Q: The target is holo-[acyl-carrier-protein] synthase: MIIGIGTDIVEIDRIRGMMERHAQAFLERCFTPDEIAYADRHRDASVRFAGRWAAKEAVVKALGTGFVKGITFHDIEVLPNDSGQPQIELSGGAAETARRLGIKKVLITISHAREYATATAIGITDDDR

The starting minibinder is: MDPEVKKILESHEKADLFHLFVGDASKPEEFSSLLEAVKTGREKSKRTGKTAIIEQINSKTGEYGEPVFIDVESEEVTKELLAELEKLQ

Modelled complex:
């Protein structure tokens, strides 16, 4: 059963600009070491980071939180599985919120065009079983 | 003093323009006061649950200083920063 859904879209140039102006200060604040290492292996890291940014924002929307306990970018890790598909791992406030809502898994998809990256997140449970 | 607060305050000495981004906003809100930018960013971050980022800018040189990140993770840093900025008024 679907508990929550969220989508987000971000301009790739905004993420590229933050990387260019602030470098590791921006990257380390918003992404895990493993996410940075993964993106750095690709020619267009800005597209990868923009996709992960959109994914994290989509997850926050799918969790429906915000006012009492915000969820940080580090709480949401987006890394490929063995097939290269993005997978979500939650920690901290994001994991606690998912547990309270009965969300067992968060599904994610990430797409980009020339100027934008977008992501959709779906929090699911298996309580119909 | 938290080292991040120290870096921000050092940048503040050279900055006169502040751009506040909340979440995935494509356009910043512009301020002439870092104190007011941080206050606004904290309020909006608490209301929306999104990270706010403030860019410190020297408008004469175009140079960027230390950015300010505001969310639930940074709350203690944000409180200390606000206290220090209020002393400078």
């Amino acid at each position: 059963m679907i508990i929550g859904i969220g989508t987000d879209i971000v301009e790739i140039d905004r993420i590229r600009g933050m990387m260019e102006r602030h470098a590791q200060a921006f990257l380390e604040r918003c992404f895990t070491p493993d996410e940075i290492a993964y993106a750095d292996r690709h020619r267009d890291a800005s597209v990868r980071f923009a996709g992960r940014w959109a994914a994290k924002e989509a997850v926050v929307k799918a969790l429906g939180t915000g006012f009492v306990k915000g969820i940080t970018f580090h709480d949401i890790e987006v890394l490929p599985n063995d097939s290269g598909q993005p997978q979500i791992e939650l920690s901290g406030g994001a994991a606690e919120t998912a547990r309270r809502l009965g969300i067992k898994k968060v599904l994610i998809t990430i797409s980009h065009a020339r100027e934008y990256a977008t992501a959709t997140a779906i929090g699911i449970t298996d309580d119909d079983r | 003093m938290d080292p991040e607060v120290k870096k921000i305050l050092e940048s503040h000495e050279k900055a006169d323009l502040f751009h506040l981004f909340v979440g995935d906003a494509s356009k910043p809100e512009e301020f002439s006061s870092l104190l007011e930018a941080v206050k606004t960013g904290r309020e909006k971050s608490k209301r929306t649950g999104k990270t706010a980022i403030i860019e410190q800018i020297n408008s004469k040189t175009g140079e960027y200083g230390e950015p300010v990140f505001i969310d639930v993770e940074s709350e203690e840093v944000t409180k200390e920063l606000l206290a220090e900025l209020e002393k400078l008024q």

A: All structures and binding effects here are computed predictions, not laboratory measurements.

Q: The first mutant changes the binder by G23M, D24E, Y64R and D71E. What do the original residues touch?

A: Gly23's backbone hydrogen-bonds to target Arg14, Asp24 sits near target Asp8, Tyr64 rests on target Arg21 and His22, and Asp71 forms a salt bridge with target Arg29. The mutant scores below the start, which remains the baseline. Its placement is too uncertain to show why.

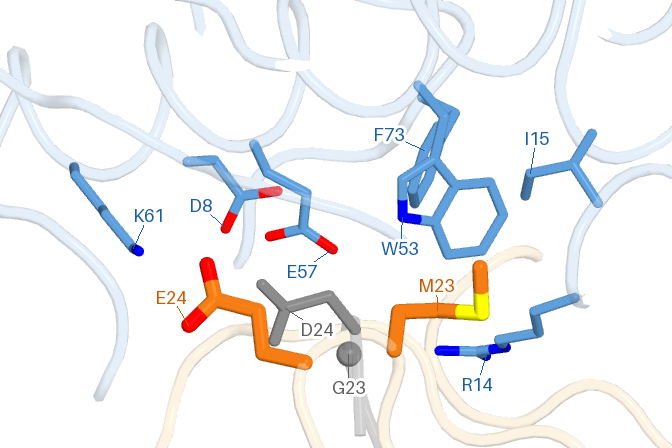
G23M and D24E overlaid on the earlier pose near target Asp8 and Arg14, with old side chains gray, new ones orange and target residues blue. Here and below, any dashes link polar atoms that lie close in one sampled model; a bond that most other predictions lack is treated as absent in the text.

Q: What about D24S alone, in the loop beside target Asp8?

A: Predicted affinity rises sharply, making this the baseline. Ser24 hydrogen-bonds to target Asp8 and Trp53 and touches Val10. A small hydroxyl group probably turns repulsion between acids into attraction.

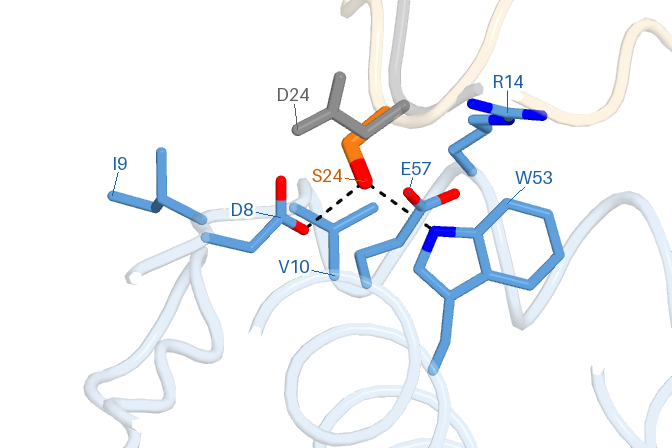
D24S near target Asp8, Val10 and Trp53.

Q: Next come F21W, on the first strand against target Arg14 and Met18, and T51M, in a loop grazing target Phe73.

A: The pair ranks better, and both are kept. Trp21 retains the same partners, while Met51 reaches target Arg29, Cys30 and Phe73. Larger side chains may bury more surface, though neither change can be credited alone.

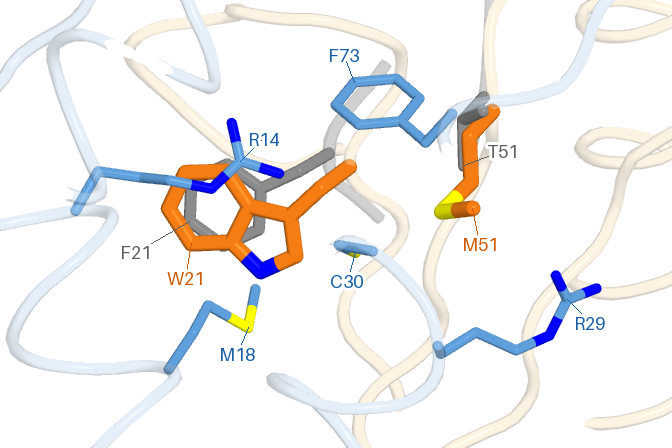
F21W and T51M with target Arg14, Met18, Arg29, Cys30 and Phe73.

Q: How do S24D, I53R, E55V and D71L fare together?

A: Ser24 bonds to target Asp8 and Trp53, and Asp71 pairs with target Arg29. On the binder's third strand, Ile53 contacts target Met18, Phe26 and Trp53, while Glu55 touches target Met18, pairs with Arg21 and hydrogen-bonds to His22. The mutant scores far below the baseline. It cannot be placed reliably, but renewed acid repulsion, a charge in a hydrophobic patch and lost salt bridges could all contribute.

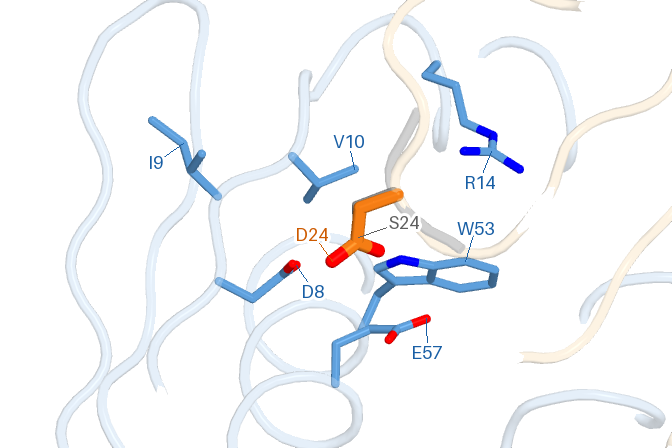
S24D overlaid on the earlier pose near target Asp8 and Trp53.

Q: And A25D with I53F? Ala25's backbone bonds to target Arg14, and Ile53 occupies that hydrophobic patch.

A: The predicted effect is negative. Asp25 keeps the backbone bond, but Phe53 touches target Met18 and His22, leaving Phe26 and Trp53. The ring may fit poorly, although its effect is not isolated.

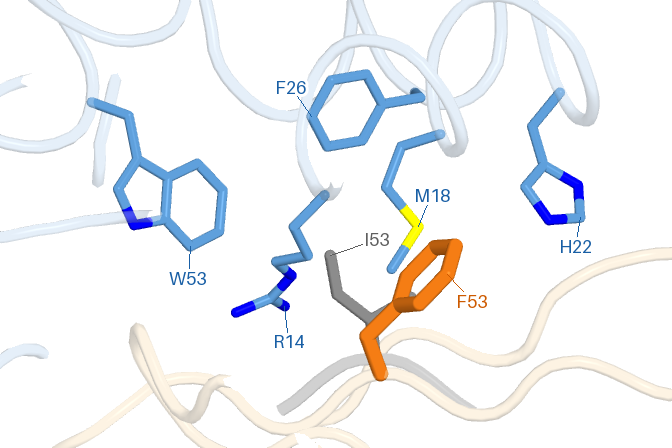
I53F among target Met18, His22, Phe26 and Trp53.

Q: P67L replaces a loop proline lying against target His22. What happens?

A: Predicted affinity is about unchanged, so proline stays. Leu67 adds target Ala25 and Phe26, but binder Phe69 loses those same partners, suggesting an even trade.

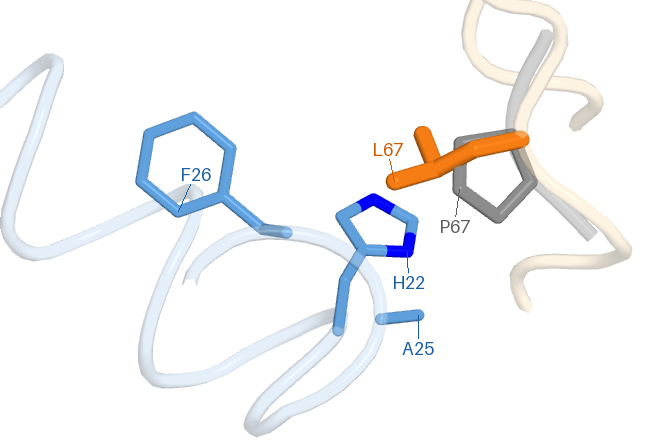
P67L beside target His22, Ala25 and Phe26.

Q: What does S24Q do, given serine's bonds to target Asp8 and Trp53?

A: It ranks worse. Gln24 still bonds to Asp8 and touches target Val10, but both it and binder Ile53 lack contact with Trp53. Serine's shortness seems to matter as well as its neutrality.

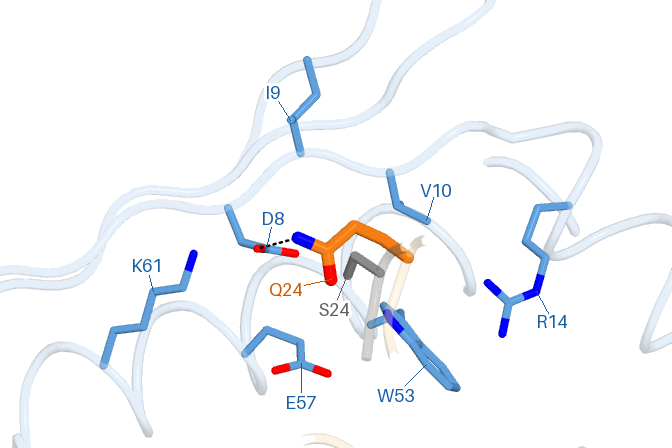
S24Q near target Asp8, Val10 and Trp53.

Q: G49F alters a loop glycine skimming target Val60, Val68 and Ile71, and Y64W a strand tyrosine on target Arg21 and His22. How does the pair rank?

A: About level, so neither is kept. Phe49 meets target Thr65, while Trp64 holds Arg21 but loses His22. The extra bulk apparently just redistributes contact.

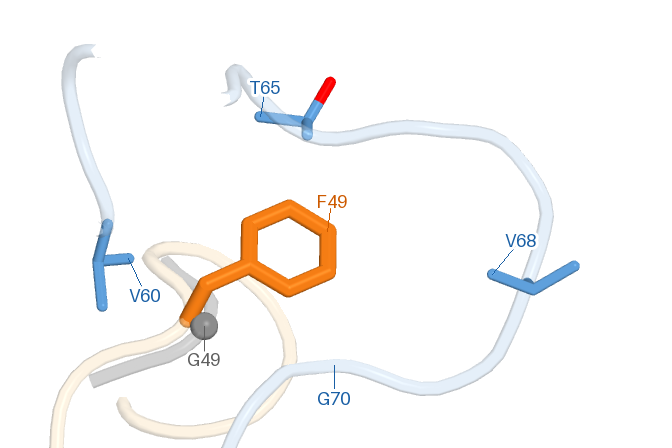
G49F near target Val60, Thr65 and Val68.

Q: K50E reverses a loop charge close to target Lys61. Does that register?

A: The predicted effect is neutral. Glu50 lies near target Glu57, so one repulsion probably replaces another.

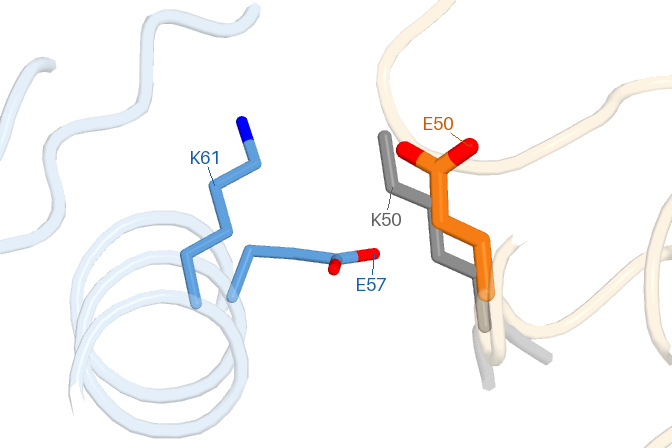
K50E with target Glu57 and Lys61.

Q: What about G23E, at the loop glycine bonded to target Arg14?

A: Predicted affinity falls steeply. The backbone bond survives, but binder Met51 loses target Phe73 and binder Ile53 loses target Met18. A side chain here may strain the loop or shift how the binder sits.

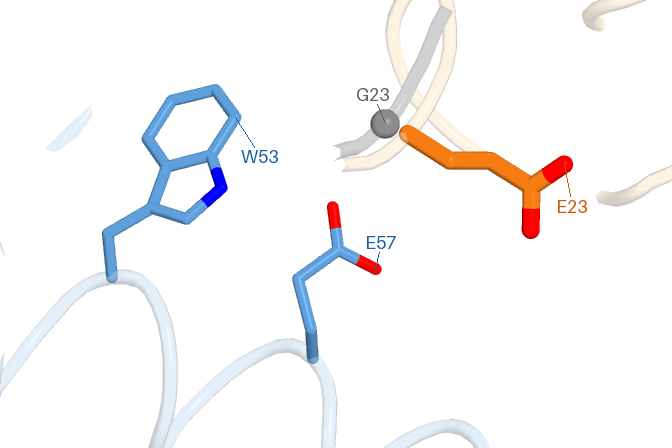
G23E near target Trp53 and Glu57.

Q: I53V and E55R alter the residue on the hydrophobic patch and the partner of target Arg21. What is the result?

A: They are computed to be strongly unfavorable. Val53 retains only target Met18. Arg55 bonds to the backbone of target Gly17, giving up Arg21 and His22. Thinner packing and the reversed charge are both plausible causes.

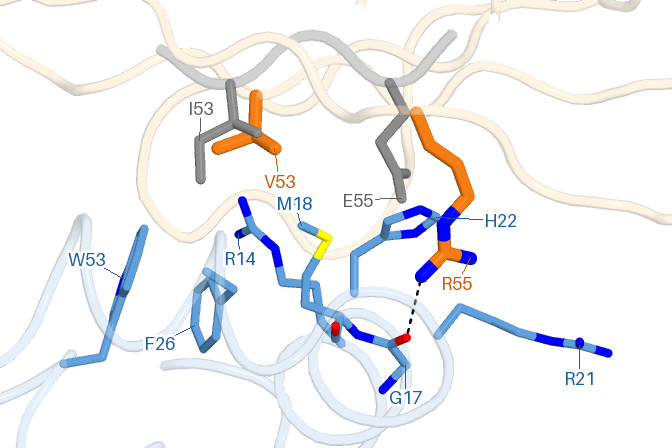
E55R and I53V with target Gly17, Met18, Arg21 and His22.

Q: Next is Y64R with E73W. Tyr64 lies on target Arg21 and His22, and loop residue Glu73 pairs with target Arg29 and touches Thr72.

A: This mutant scores below the baseline. Arg64 puts positive charge beside Arg21, and Trp73 rests on target Thr72 and His74 without the salt bridge. Either could be responsible.

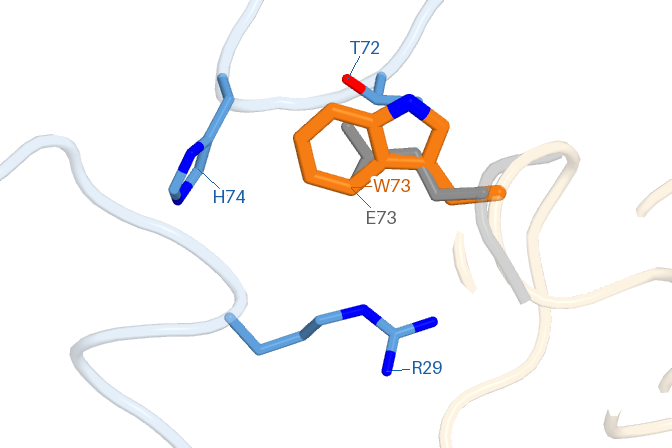
E73W near target Arg29, Thr72 and His74.

Q: And S74M, at a loop serine that only brushes target Arg29?

A: It ranks about the same. Met74 lies against Arg29, but contact with that flexible side chain seems to add little.

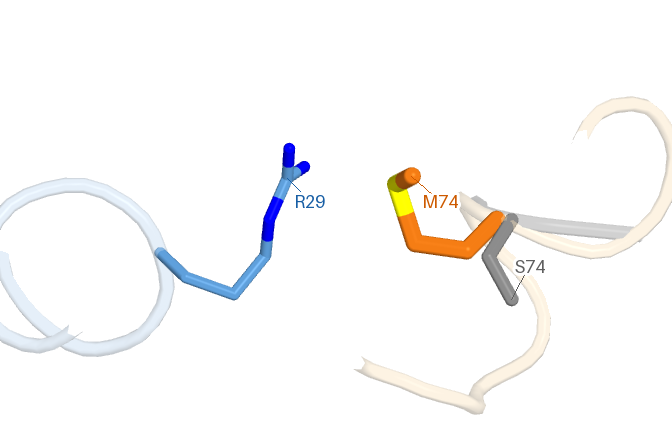
S74M beside target Arg29.

Q: How about S26N, in a loop just within reach of target Glu11?

A: Predicted affinity holds steady. Asn26 meets Glu11 more fully, perhaps offset by binder Met51 losing target Phe73.

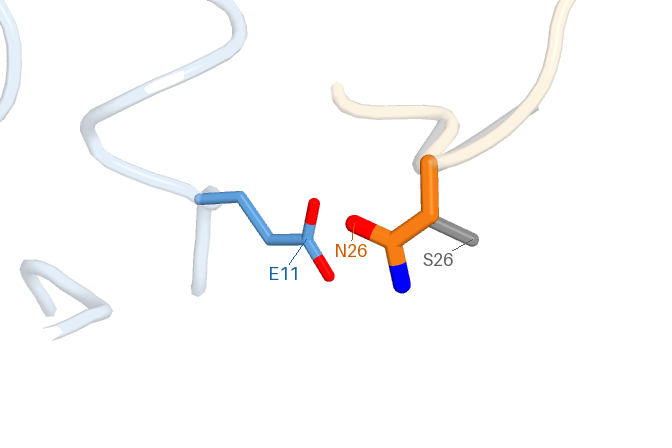
S26N beside target Glu11.

Q: D71L alone removes a loop salt bridge to target Arg29. What follows?

A: It scores about level, leaving the baseline in place. Leu71 finds target Phe67, so either the bridge matters little or the new packing compensates.

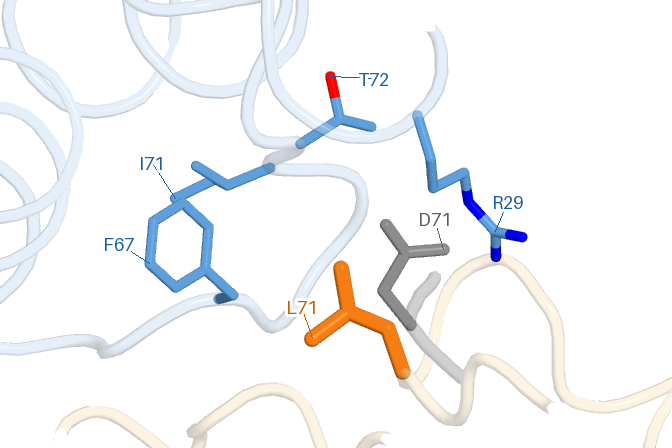
D71L with target Arg29 and Phe67.

Q: What of S33D, P67L, V72A and E73N together?

A: All are in binder loops. Ser33 has no stable target contact, Pro67 touches target His22, Val72 touches target Gly70 and Thr72, and Glu73 pairs with target Arg29. The predicted effect is positive, and all four enter the baseline. Asn73 hydrogen-bonds to the backbone of target Val68, Gly70 and Ile71, Ala72 nestles against target Val68 and Lys69, and Leu67 adds target Ala25 and Phe26. An amide can both donate and accept hydrogen bonds, which may suit that target loop. Still, only P67L appears alone, and there it is neutral, so credit remains uncertain.

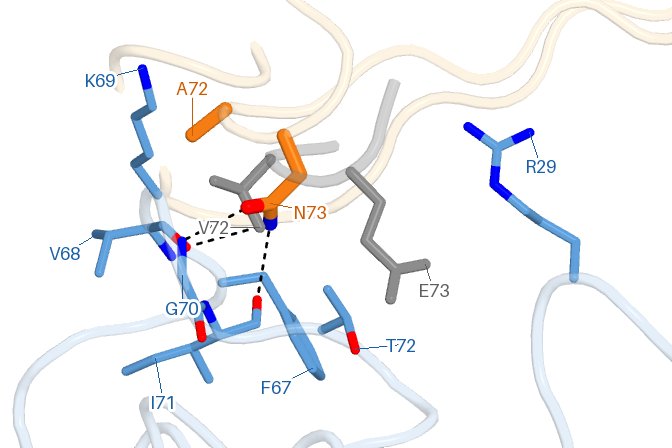
E73N and V72A along the target loop from Phe67 to Thr72.

Q: G23Y and G49S replace glycines whose backbones now bond to target Arg14 and Phe67, respectively. How does that compare?

A: It ranks worse. Both bonds persist and Ser49 touches target Gly66, but binder Ser24 exchanges its bonds to target Asp8 and Trp53 for the Ile9 backbone. That fits a need for glycine at position 23, without clearing G49S.

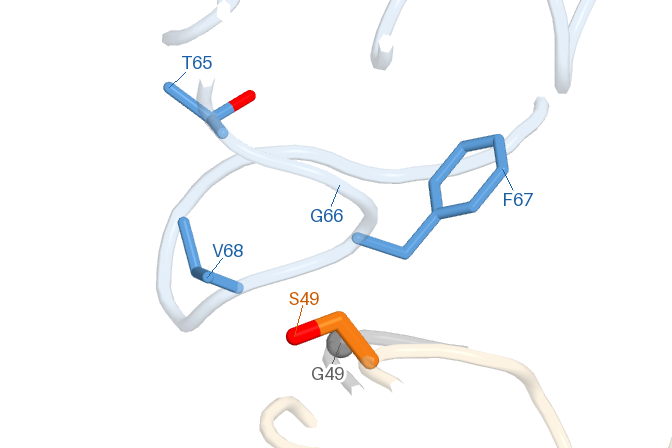
G49S near target Gly66 and Phe67.

Q: And W21Y, G65N, L67R and N73E?

A: Trp21 covers target Arg14 and Met18, Gly65 grazes target His22, Leu67 rests on target His22, Ala25 and Phe26, and Asn73 bonds to the target loop. Predicted affinity falls. Tyr21 loses Met18, Asn65 stays marginal, Arg67 turns to target Met18 and nearby backbone, and Glu73 hydrogen-bonds only to target Gly70. Binder Glu55 also loses its salt bridge, so several losses may add up.

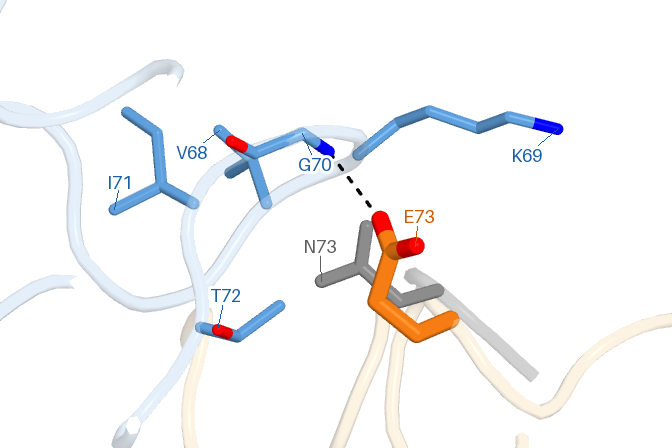
N73E near target Val68, Gly70 and Ile71.

Q: Which design ranks best overall?

A: The one carrying F21W, D24S, S33D, T51M, P67L, V72A and E73N. It scores far above the start, with a confidently predicted interface: MDPEVKKILESHEKADLFHLWVGSASKPEEFSDLLEAVKTGREKSKRTGKMAIIEQINSKTGEYGELVFIDANSEEVTKELLAELEKLQ

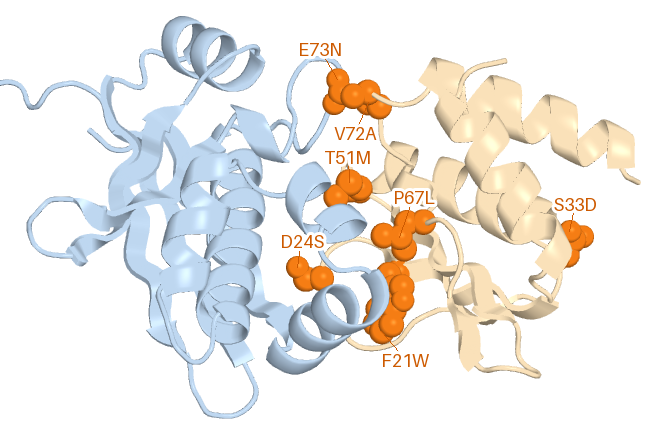
The final complex, with the target pale blue, the binder pale orange and side chains that differ from the start as orange spheres.

Q: So what does this target want from a binder?

A: Most clearly, the predictions favor a small, neutral hydrogen-bonding residue at binder position 24, facing target Asp8 and Trp53, with glycine at 23 and the backbones of 23 and 25 holding target Arg14.

Combined changes suggest the rest. Hydrophobic side chains at binder positions 21, 51 and 53 cover target Met18, Phe26, Trp53 and Phe73. An acid at 55 and an aromatic ring at 64 suit target Arg21 and His22, while alanine at 72 and asparagine at 73 fit the target loop around Gly70.

The predictions disfavor an acid or a longer side chain at 24, replacements for Gly23, and mutants with arginine at 53, 55, 64 or 67. Extra contact at the edges, as at 26 or 74, brings no clear predicted gain.